Target, a bacterial ribosomal-protein-alanine N-acetyltransferase: MVIRETERLVLRELAPGDAVELFRIYSDPEVMRFMGAGPVSVEQERAGIESHIQNSYARHGYGLWGVVERESGTLIGRCGLLSCELHARAETEISYLLDRPYWRQGYASEACRAIMSMAFDELRLPRLLAFVAPANVASRRVAERLGCRQIGEAQYKQFGVVELFEGLRVEG
Starting binder, a nanobody: QVQLVESGGGLVQPGRSLRLSCAASGYFYGFNTEAWYRQAPGKQRELVASISKLGDTKYADSVKGRFTISRDNGKNTVYLQMNSLKPEDTAVYYCNVKDTDYWGQGTQVTVSS

Predicted complex (target, then binder):
Amino acid sequence: MVIRETERLVLRELAPGDAVELFRIYSDPEVMRFMGAGPVSVEQERAGIESHIQNSYARHGYGLWGVVERESGTLIGRCGLLSCELHARAETEISYLLDRPYWRQGYASEACRAIMSMAFDELRLPRLLAFVAPANVASRRVAERLGCRQIGEAQYKQFGVVELFEGLRVEG
Amino acid sequence: QVQLVESGGGLVQPGRSLRLSCAASGYFYGFNTEAWYRQAPGKQRELVASISKLGDTKYADSVKGRFTISRDNGKNTVYLQMNSLKPEDTAVYYCNVKDTDYWGQGTQVTVSS
Repeated sequence: MVIRETERLVLRELAPGDAVELFRIYSDPEVMRFMGAGPVSVEQERAGIESHIQNSYARHGYGLWGVVERESGTLIGRCGLLSCELHARAETEISYLLDRPYWRQGYASEACRAIMSMAFDELRLPRLLAFVAPANVASRRVAERLGCRQIGEAQYKQFGVVELFEGLRVEG
Repeated sequence: QVQLVESGGGLVQPGRSLRLSCAASGYFYGFNTEAWYRQAPGKQRELVASISKLGDTKYADSVKGRFTISRDNGKNTVYLQMNSLKPEDTAVYYCNVKDTDYWGQGTQVTVSS
């Protein structure tokens, strides 16, 4: 199901068949530098997608969506929203991951901006959080270009202490 | 498929300690909150402790001050340190990713003389 279209991208729900291409993307150690261990097989990725459909899309109405380059029809990554808790309050995290050939071309900002618009205008979320490993300069720059500001630090699973960014709805 | 594997259960005397481990494999899609539940025979499963991906912890009143949940950020593993164990802590302990159908097989903890 198509979620959003942008100038160069189609954002759509992942399907189990996307596991082949996502497994290939996750097999690049540079792509996964700040993500920890990826799936060890296409079958494991497929099971992860099936679980995500049931436990995120169906449960929350949002999740990680496939990022498809419009011109080629190629799945180039995934981007979207994940539920989380901070100080016992429900929050929503924005997250993205793109295949290496598509870095530094504005695709991450383009996808995330569309997702932020949907999050604030349709899902009516009060804010979004982003978690950035201190060494992940590229993700920090994306967060800043989206208008997010650093509001502190947080403990995050496999990365330990990360930079905590907040994105707020812009009035007007 | 995501798998959660509990370990560390056993038979111990009252007042002793055990450390449970829950190792997750194969899943990296944004685990939210990981939790330990327990179920004694004939009882409903109850939350014991939880830890969010951001490190916020919660505890059942019956274990507060005795149990500590923690995470090894390098291994996708959650621990439950259980101190000052009592007979009423006897149960099968399960780990779970909150609001999902992912559960471990359970590990038996028995506290008796």

Residues are numbered sequentially along each chain, not by an antibody scheme. The site on the target combined helical residues (among them Tyr26, Glu45, Ser51, Asn55 and Arg59), strand residues (Ser83 to Leu86, Phe131, Ala154 to Tyr156) and loops (Ala37 to Pro39, His87, Ala88, Lys157, Gln158). It thus offered an apolar patch around Leu86, Phe131 and Tyr156, with charged groups nearby.

In the starting complex, the binder's Tyr29 in CDR1 packed on the helix and hydrogen-bonded to target Glu45. Leu54 in CDR2 sat on the apolar patch, and Lys98 in CDR3 formed a salt bridge, a pairing of opposite charges, with target Glu85. The structures and the outcomes below were all computed from predicted interfaces, not measured. Whether any of these designs binds in reality is unknown. Each variant was compared with the reference, the best design up to that point.

The first variant carried tryptophan in place of Phe31 in CDR1 and phenylalanine in place of Leu54 in CDR2. With both applied, contact with the target was predicted to strengthen, and the variant became the reference. Phe31 had packed on target Lys157, and Trp31 did the same. Leu54 had touched target Leu86, Phe131 and Tyr156; Phe54 kept all three and added Cys84, Glu85 and Ala154. The larger aromatic side chain probably covered the patch better, although the two mutations were not tested apart.

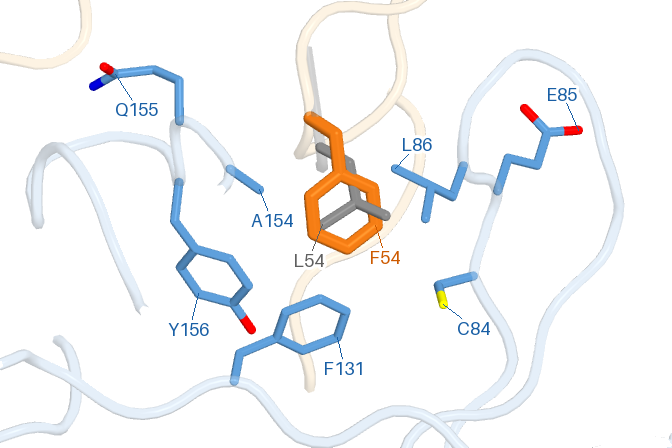
Phenylalanine (orange) in place of the binder's Leu54 (gray), with target residues Leu86, Phe131, Ala154 and Tyr156 among those in blue. Only one of the repeated predictions is pictured each time, with dashes for its possible hydrogen bonds; the discussion ignores those that don't recur across predictions.

Another variant placed alanine at Asp56 in CDR2 and leucine at Asp99 in CDR3. In silico, the pair was expected to lower affinity for the target severely, and the reference stood. Asp56 had packed on target His87 and hydrogen-bonded to the backbone of His87 and Ala88. Asp99 had formed a salt bridge with target Arg59 and hydrogen bonds to His60 and Ser83. The variant's pose was too uncertain to read new contacts, but neither alanine nor leucine can supply the lost negative charge, a likely part of the cost.

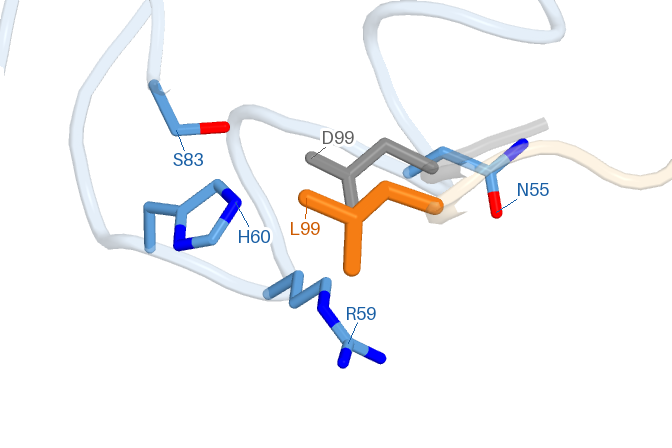
Leucine in place of the binder's Asp99, laid onto the earlier design's pose, near target Asn55, Arg59, His60 and Ser83.

Phenylalanine in place of Tyr29 in CDR1 was then combined with glutamate in place of Asp101 in CDR3. The short version is likely worse binding, so the reference was kept. Tyr29 had hydrogen-bonded to target Glu45 and packed on Gly48, Ile49, His52 and Leu64, whereas Asp101 had only grazed Ser51, Gln54 and Asn55. No dependable pose was obtained for the variant. Phenylalanine keeps the ring but lacks the hydroxyl, so loss of the Glu45 hydrogen bond may have contributed.

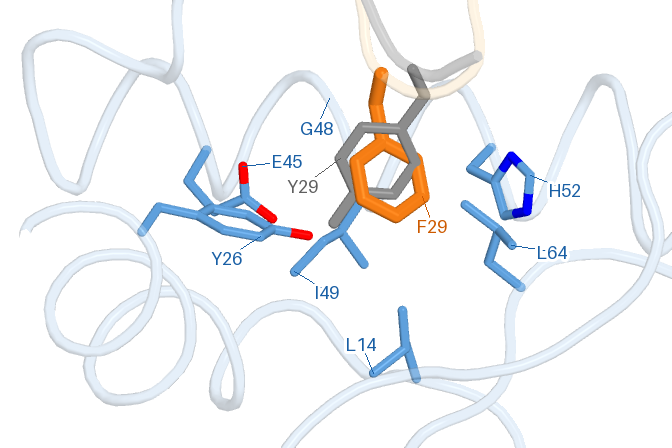
Phenylalanine in place of the binder's Tyr29, with target Glu45, Gly48, Ile49, His52 and Leu64 among the residues drawn.

Two CDR3 mutations came next: arginine in place of Lys98 and glycine in place of Asp99. The variant's engagement with the target was predicted to fade, and the reference was unchanged. Arg98 preserved the salt bridge with target Glu85. Gly99, having no side chain, lost the salt bridge with Arg59 and the hydrogen bonds to His60 and Ser83, leaving only a hydrogen bond from its backbone to Arg59. That loss was a plausible reason, though binder Glu34 also lost its salt bridge with target Lys157.

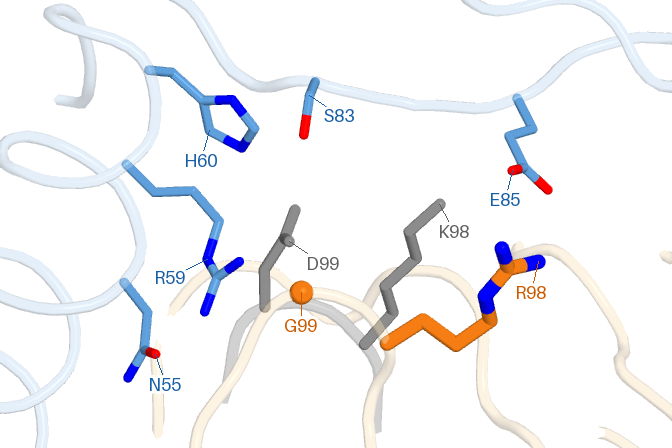
Glycine in place of the binder's Asp99 and arginine in place of Lys98, facing target Asn55, Arg59, His60, Ser83 and Glu85.

A further variant had tyrosine in place of Trp31 and arginine in place of Lys53, in CDR1 and CDR2. With these applied, contact with the target was expected to weaken, and the reference remained. Trp31 had packed on target Lys157; Lys53 had packed on Tyr156 and Lys157 and formed a salt bridge with Glu93. The new contacts could not be read with confidence. Since tyrosine is still aromatic and arginine still positive, the contacts alone did not explain the drop.

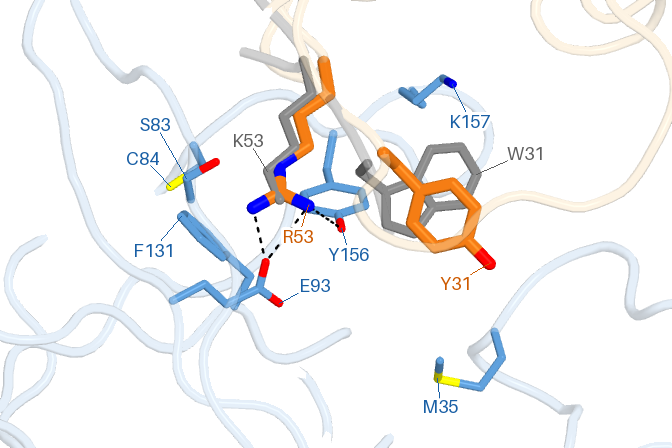
Arginine in place of the binder's Lys53 and tyrosine in place of Trp31, with target Glu93, Tyr156 and Lys157 among the residues drawn.

Histidine in place of Asp101, in CDR3, was tested alone. In silico, this mutation was predicted to lower affinity for the target, and the variant was set aside. Asp101 had made only light contact with target Ser51, Gln54 and Asn55, and the model gave no trustworthy placement for the histidine. Contacts so slight did not account for the result.

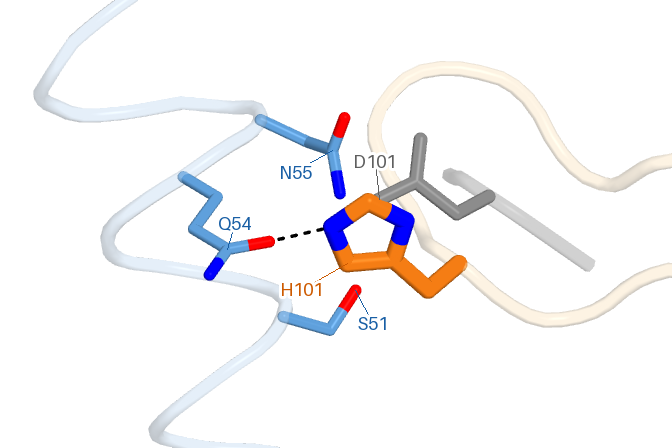
Histidine in place of the binder's Asp101, beside target Ser51, Gln54 and Asn55.

In CDR1, alanine replaced Asn32 and tyrosine replaced Glu34. The short version is likely much worse binding, and the reference held. Asn32 had done little more than brush target Ser83, but Glu34 had formed a salt bridge with target Lys157. No reliable pose showed what followed. Tyrosine carries no negative charge to pair with that lysine, which may explain part of the loss.

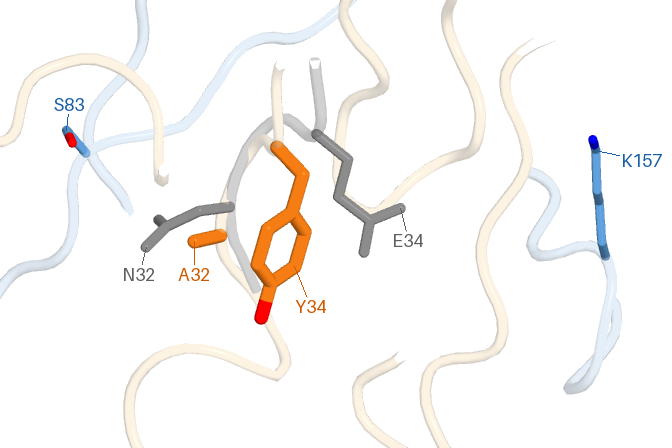
Alanine in place of the binder's Asn32 and tyrosine in place of Glu34, near target Ser83 and Lys157.

Tyrosine was placed at two neighboring CDR2 positions, replacing Lys53 and Phe54. The variant's engagement with the target was predicted to fade markedly, and the reference stayed. Lys53 had paired with target Glu93 and packed on Tyr156 and Lys157; Phe54 had filled the patch formed by Cys84, Glu85, Leu86, Phe131, Ala154 and Tyr156. The new pose was not well defined. Tyrosine at 54 would bring a polar hydroxyl to a largely apolar patch, a possible penalty, but the two mutations could not be separated.

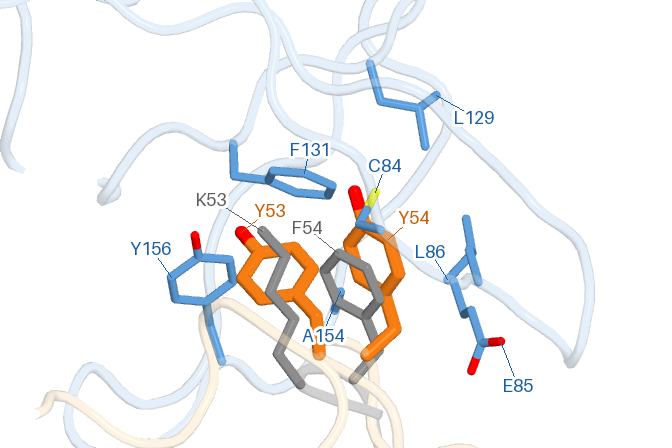
Tyrosine in place of the binder's Phe54 and Lys53, laid onto the earlier design's pose, with target Leu86, Phe131, Ala154 and Tyr156 among the residues drawn.

Another CDR1 pair put lysine in place of Tyr27 and asparagine in place of Tyr29. With both applied, contact with the target was expected to weaken greatly, and the reference was retained. Tyr27 had packed on target Gly38, Pro39 and Gln44, while Tyr29 had packed along the helix and hydrogen-bonded to Glu45. The variant's contacts could not be resolved. Both mutations removed aromatic rings, and with them, probably, much of this packing.

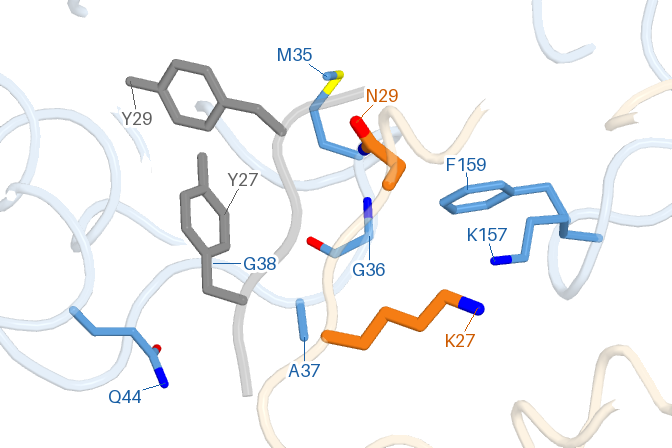
Asparagine in place of the binder's Tyr29 and lysine in place of Tyr27, laid onto the earlier design's pose, with target Ala37, Gly38 and Gln44 among the residues drawn.

Threonine in place of Ser52 and glutamate in place of Asp56, both in CDR2, formed the following variant. In silico, the pair was predicted to raise affinity for the target, and it became the reference. Thr52 still packed on target Glu85 but lost the side-chain hydrogen bond to that residue's backbone. Glu56 kept its packing on His87 and the hydrogen bond to the His87 backbone, then added packing on Leu86 and a hydrogen bond to the His87 side chain. Glutamate is longer than aspartate with the same charge, which probably helped it reach both residues. Glu34's salt bridge with Lys157 disappeared in this pose.

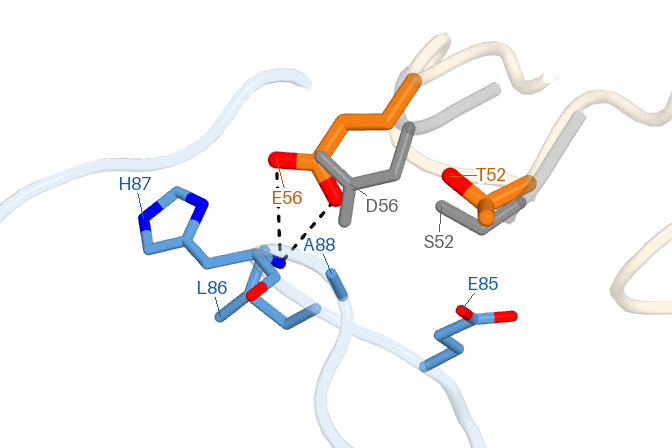
Glutamate in place of the binder's Asp56 and threonine in place of Ser52, near target Glu85, Leu86, His87 and Ala88.

Arginine was then introduced twice, in place of Tyr27 in CDR1 and Asp99 in CDR3. The short version is likely worse binding, and the reference did not change. Arg27 gained a hydrogen bond to the backbone of target Ala37 and still packed on Gly38 and Pro39, but lost Gln44. Arg99 kept its backbone hydrogen bond to Arg59 and lost packing on His60. A positive side chain near target Arg59 was probably unwelcome. Elsewhere, binder Lys58 lost a salt bridge with target Glu85.

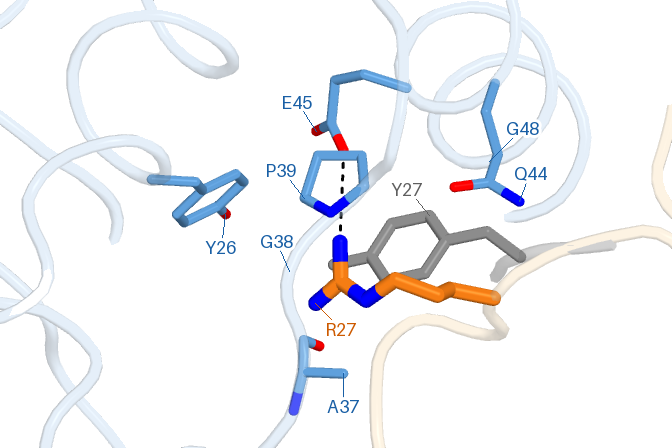
Arginine in place of the binder's Tyr27, with target Ala37, Gly38, Pro39 and Gln44 among the residues drawn.

The next variant had aspartate in place of Asn32 in CDR1 and serine in place of Lys53 in CDR2. Its engagement with the target was predicted to intensify, and it became the reference. Asp32 still packed on target Cys84, while its side-chain hydrogen bond moved from the backbone of Ser83 to that of Glu85. Ser53 gave up the salt bridge with Glu93 and the hydrogen bond to Tyr156, yet kept its packing on Tyr156 and Lys157 and the backbone pairing with Lys157. The small serine perhaps sufficed because the backbone held that contact.

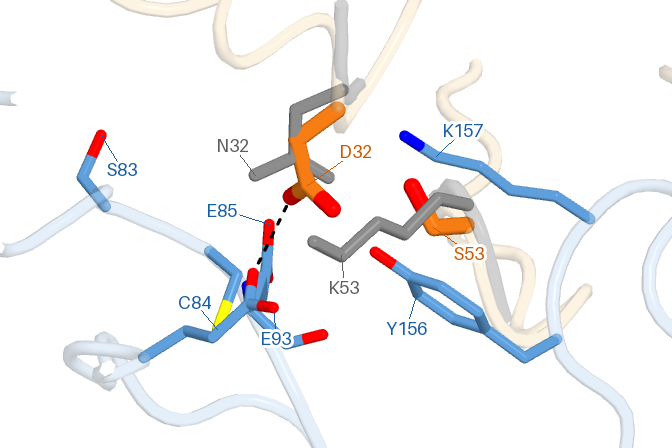
Serine in place of the binder's Lys53 and aspartate in place of Asn32, with target Cys84, Glu85, Glu93, Tyr156 and Lys157 among the residues drawn.

Threonine in place of Asp32 tested that CDR1 position alone. With it applied, contact with the target was expected to weaken, so Asp32 stayed. Thr32 hydrogen-bonded to target Lys157 but lost the packing on Cys84 and the hydrogen bond to the Glu85 backbone. Binder Thr33 also lost its hydrogen bond to Glu85. The new bond apparently did not repay these losses.

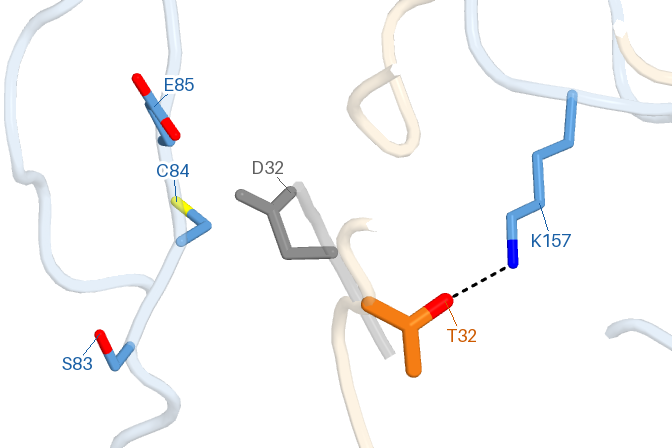
Threonine in place of the binder's Asp32, near target Ser83, Cys84, Glu85 and Lys157.

Isoleucine in place of Tyr102, in CDR3, was also a single mutation. In silico, it was predicted to raise affinity for the target, and it became the reference. Tyr102 had hydrogen-bonded to target Ser51 and packed on Ser51 and Asn55; Ile102 made only faint contact with both. A backbone hydrogen bond from Thr100 to Arg59 was lost as well. The contacts therefore did not explain the gain.

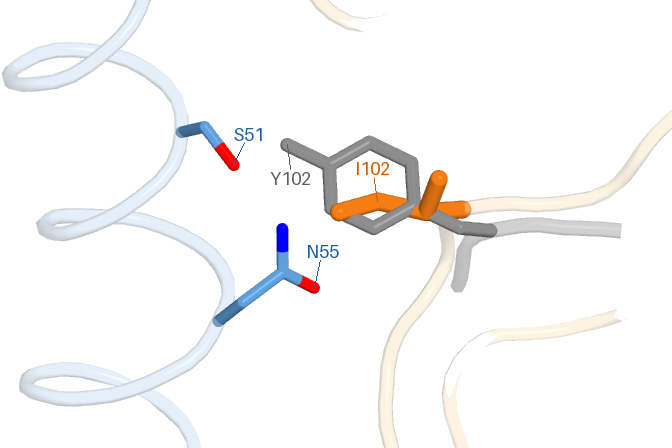
Isoleucine in place of the binder's Tyr102, beside target Ser51 and Asn55.

Histidine in place of Phe54 in CDR2 was paired with alanine in place of Lys98 in CDR3. The short version is likely far worse binding, and the reference was kept. His54 still packed on target Leu86, Phe131 and Tyr156 and gained a hydrogen bond to the backbone of Gln155, but lost Ala154. Ala98 made no steady contact, so the salt bridge with Glu85 was gone. Losing that charge pair was a likely contributor, alongside a more polar ring on the apolar patch.

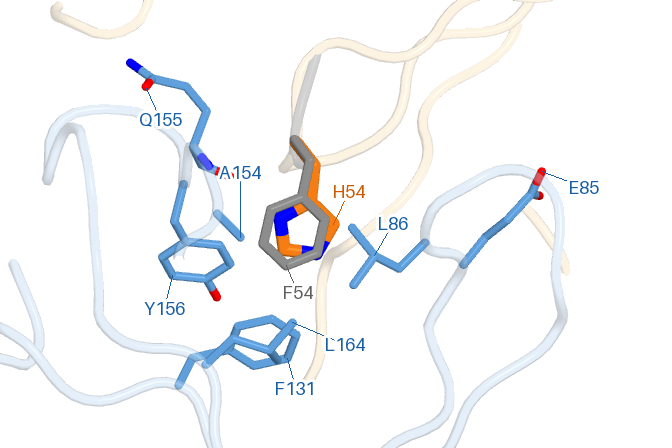
Histidine in place of the binder's Phe54, with target Leu86, Phe131, Ala154, Gln155 and Tyr156 among the residues drawn.

The overall best was therefore the variant that introduced Ile102, predicted to be far better than the starting design. It also carried Trp31, Asp32, Thr52, Ser53, Phe54 and Glu56.

Final design: QVQLVESGGGLVQPGRSLRLSCAASGYFYGWDTEAWYRQAPGKQRELVASITSFGETKYADSVKGRFTISRDNGKNTVYLQMNSLKPEDTAVYYCNVKDTDIWGQGTQVTVSS

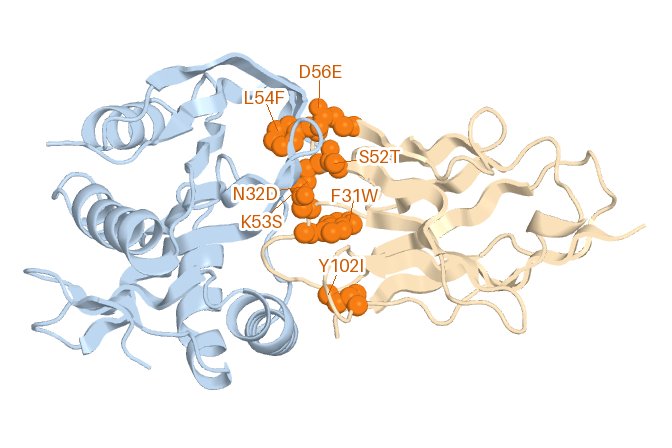
The final complex, with the target in pale blue, the binder in pale orange and the side chains that differ from the start as orange spheres.

For this target, the predictions favored an apolar aromatic side chain at position 54, against Leu86, Phe131, Ala154 and Tyr156. Phenylalanine came in with a gain, while tyrosine and histidine appeared only in losing pairs. Beside it, position 56 favored an acid long enough to engage His87 and Leu86, and position 53 tolerated a small serine better than its bulkier replacements, though always in combination.

In CDR1, Tyr27 and Tyr29 appeared worth keeping, the first for packing on the Gly38 to Pro39 loop, the second for its ring and its hydroxyl together. Aspartate at 32 was favored over threonine in a direct test. Tryptophan at 31 had weaker support, since it was never tested alone.

In CDR3, a positive charge at 98 suited Glu85, and lysine was the safer choice. Asp99 was best left acidic: leucine, glycine and arginine all accompanied losses, even though it made no listed contact in the final pose. Asp101 hydrogen-bonded to Asn55 there, and histidine in its place was predicted to be worse. Isoleucine at 102 was favored for reasons the contacts did not reveal.

The changes to avoid were thus loss of the CDR1 tyrosines, added polarity at 54, and removal of charge at 98 or 99. Counting contacts was not enough: the predicted gains at 53 and 102 came despite lost hydrogen bonds.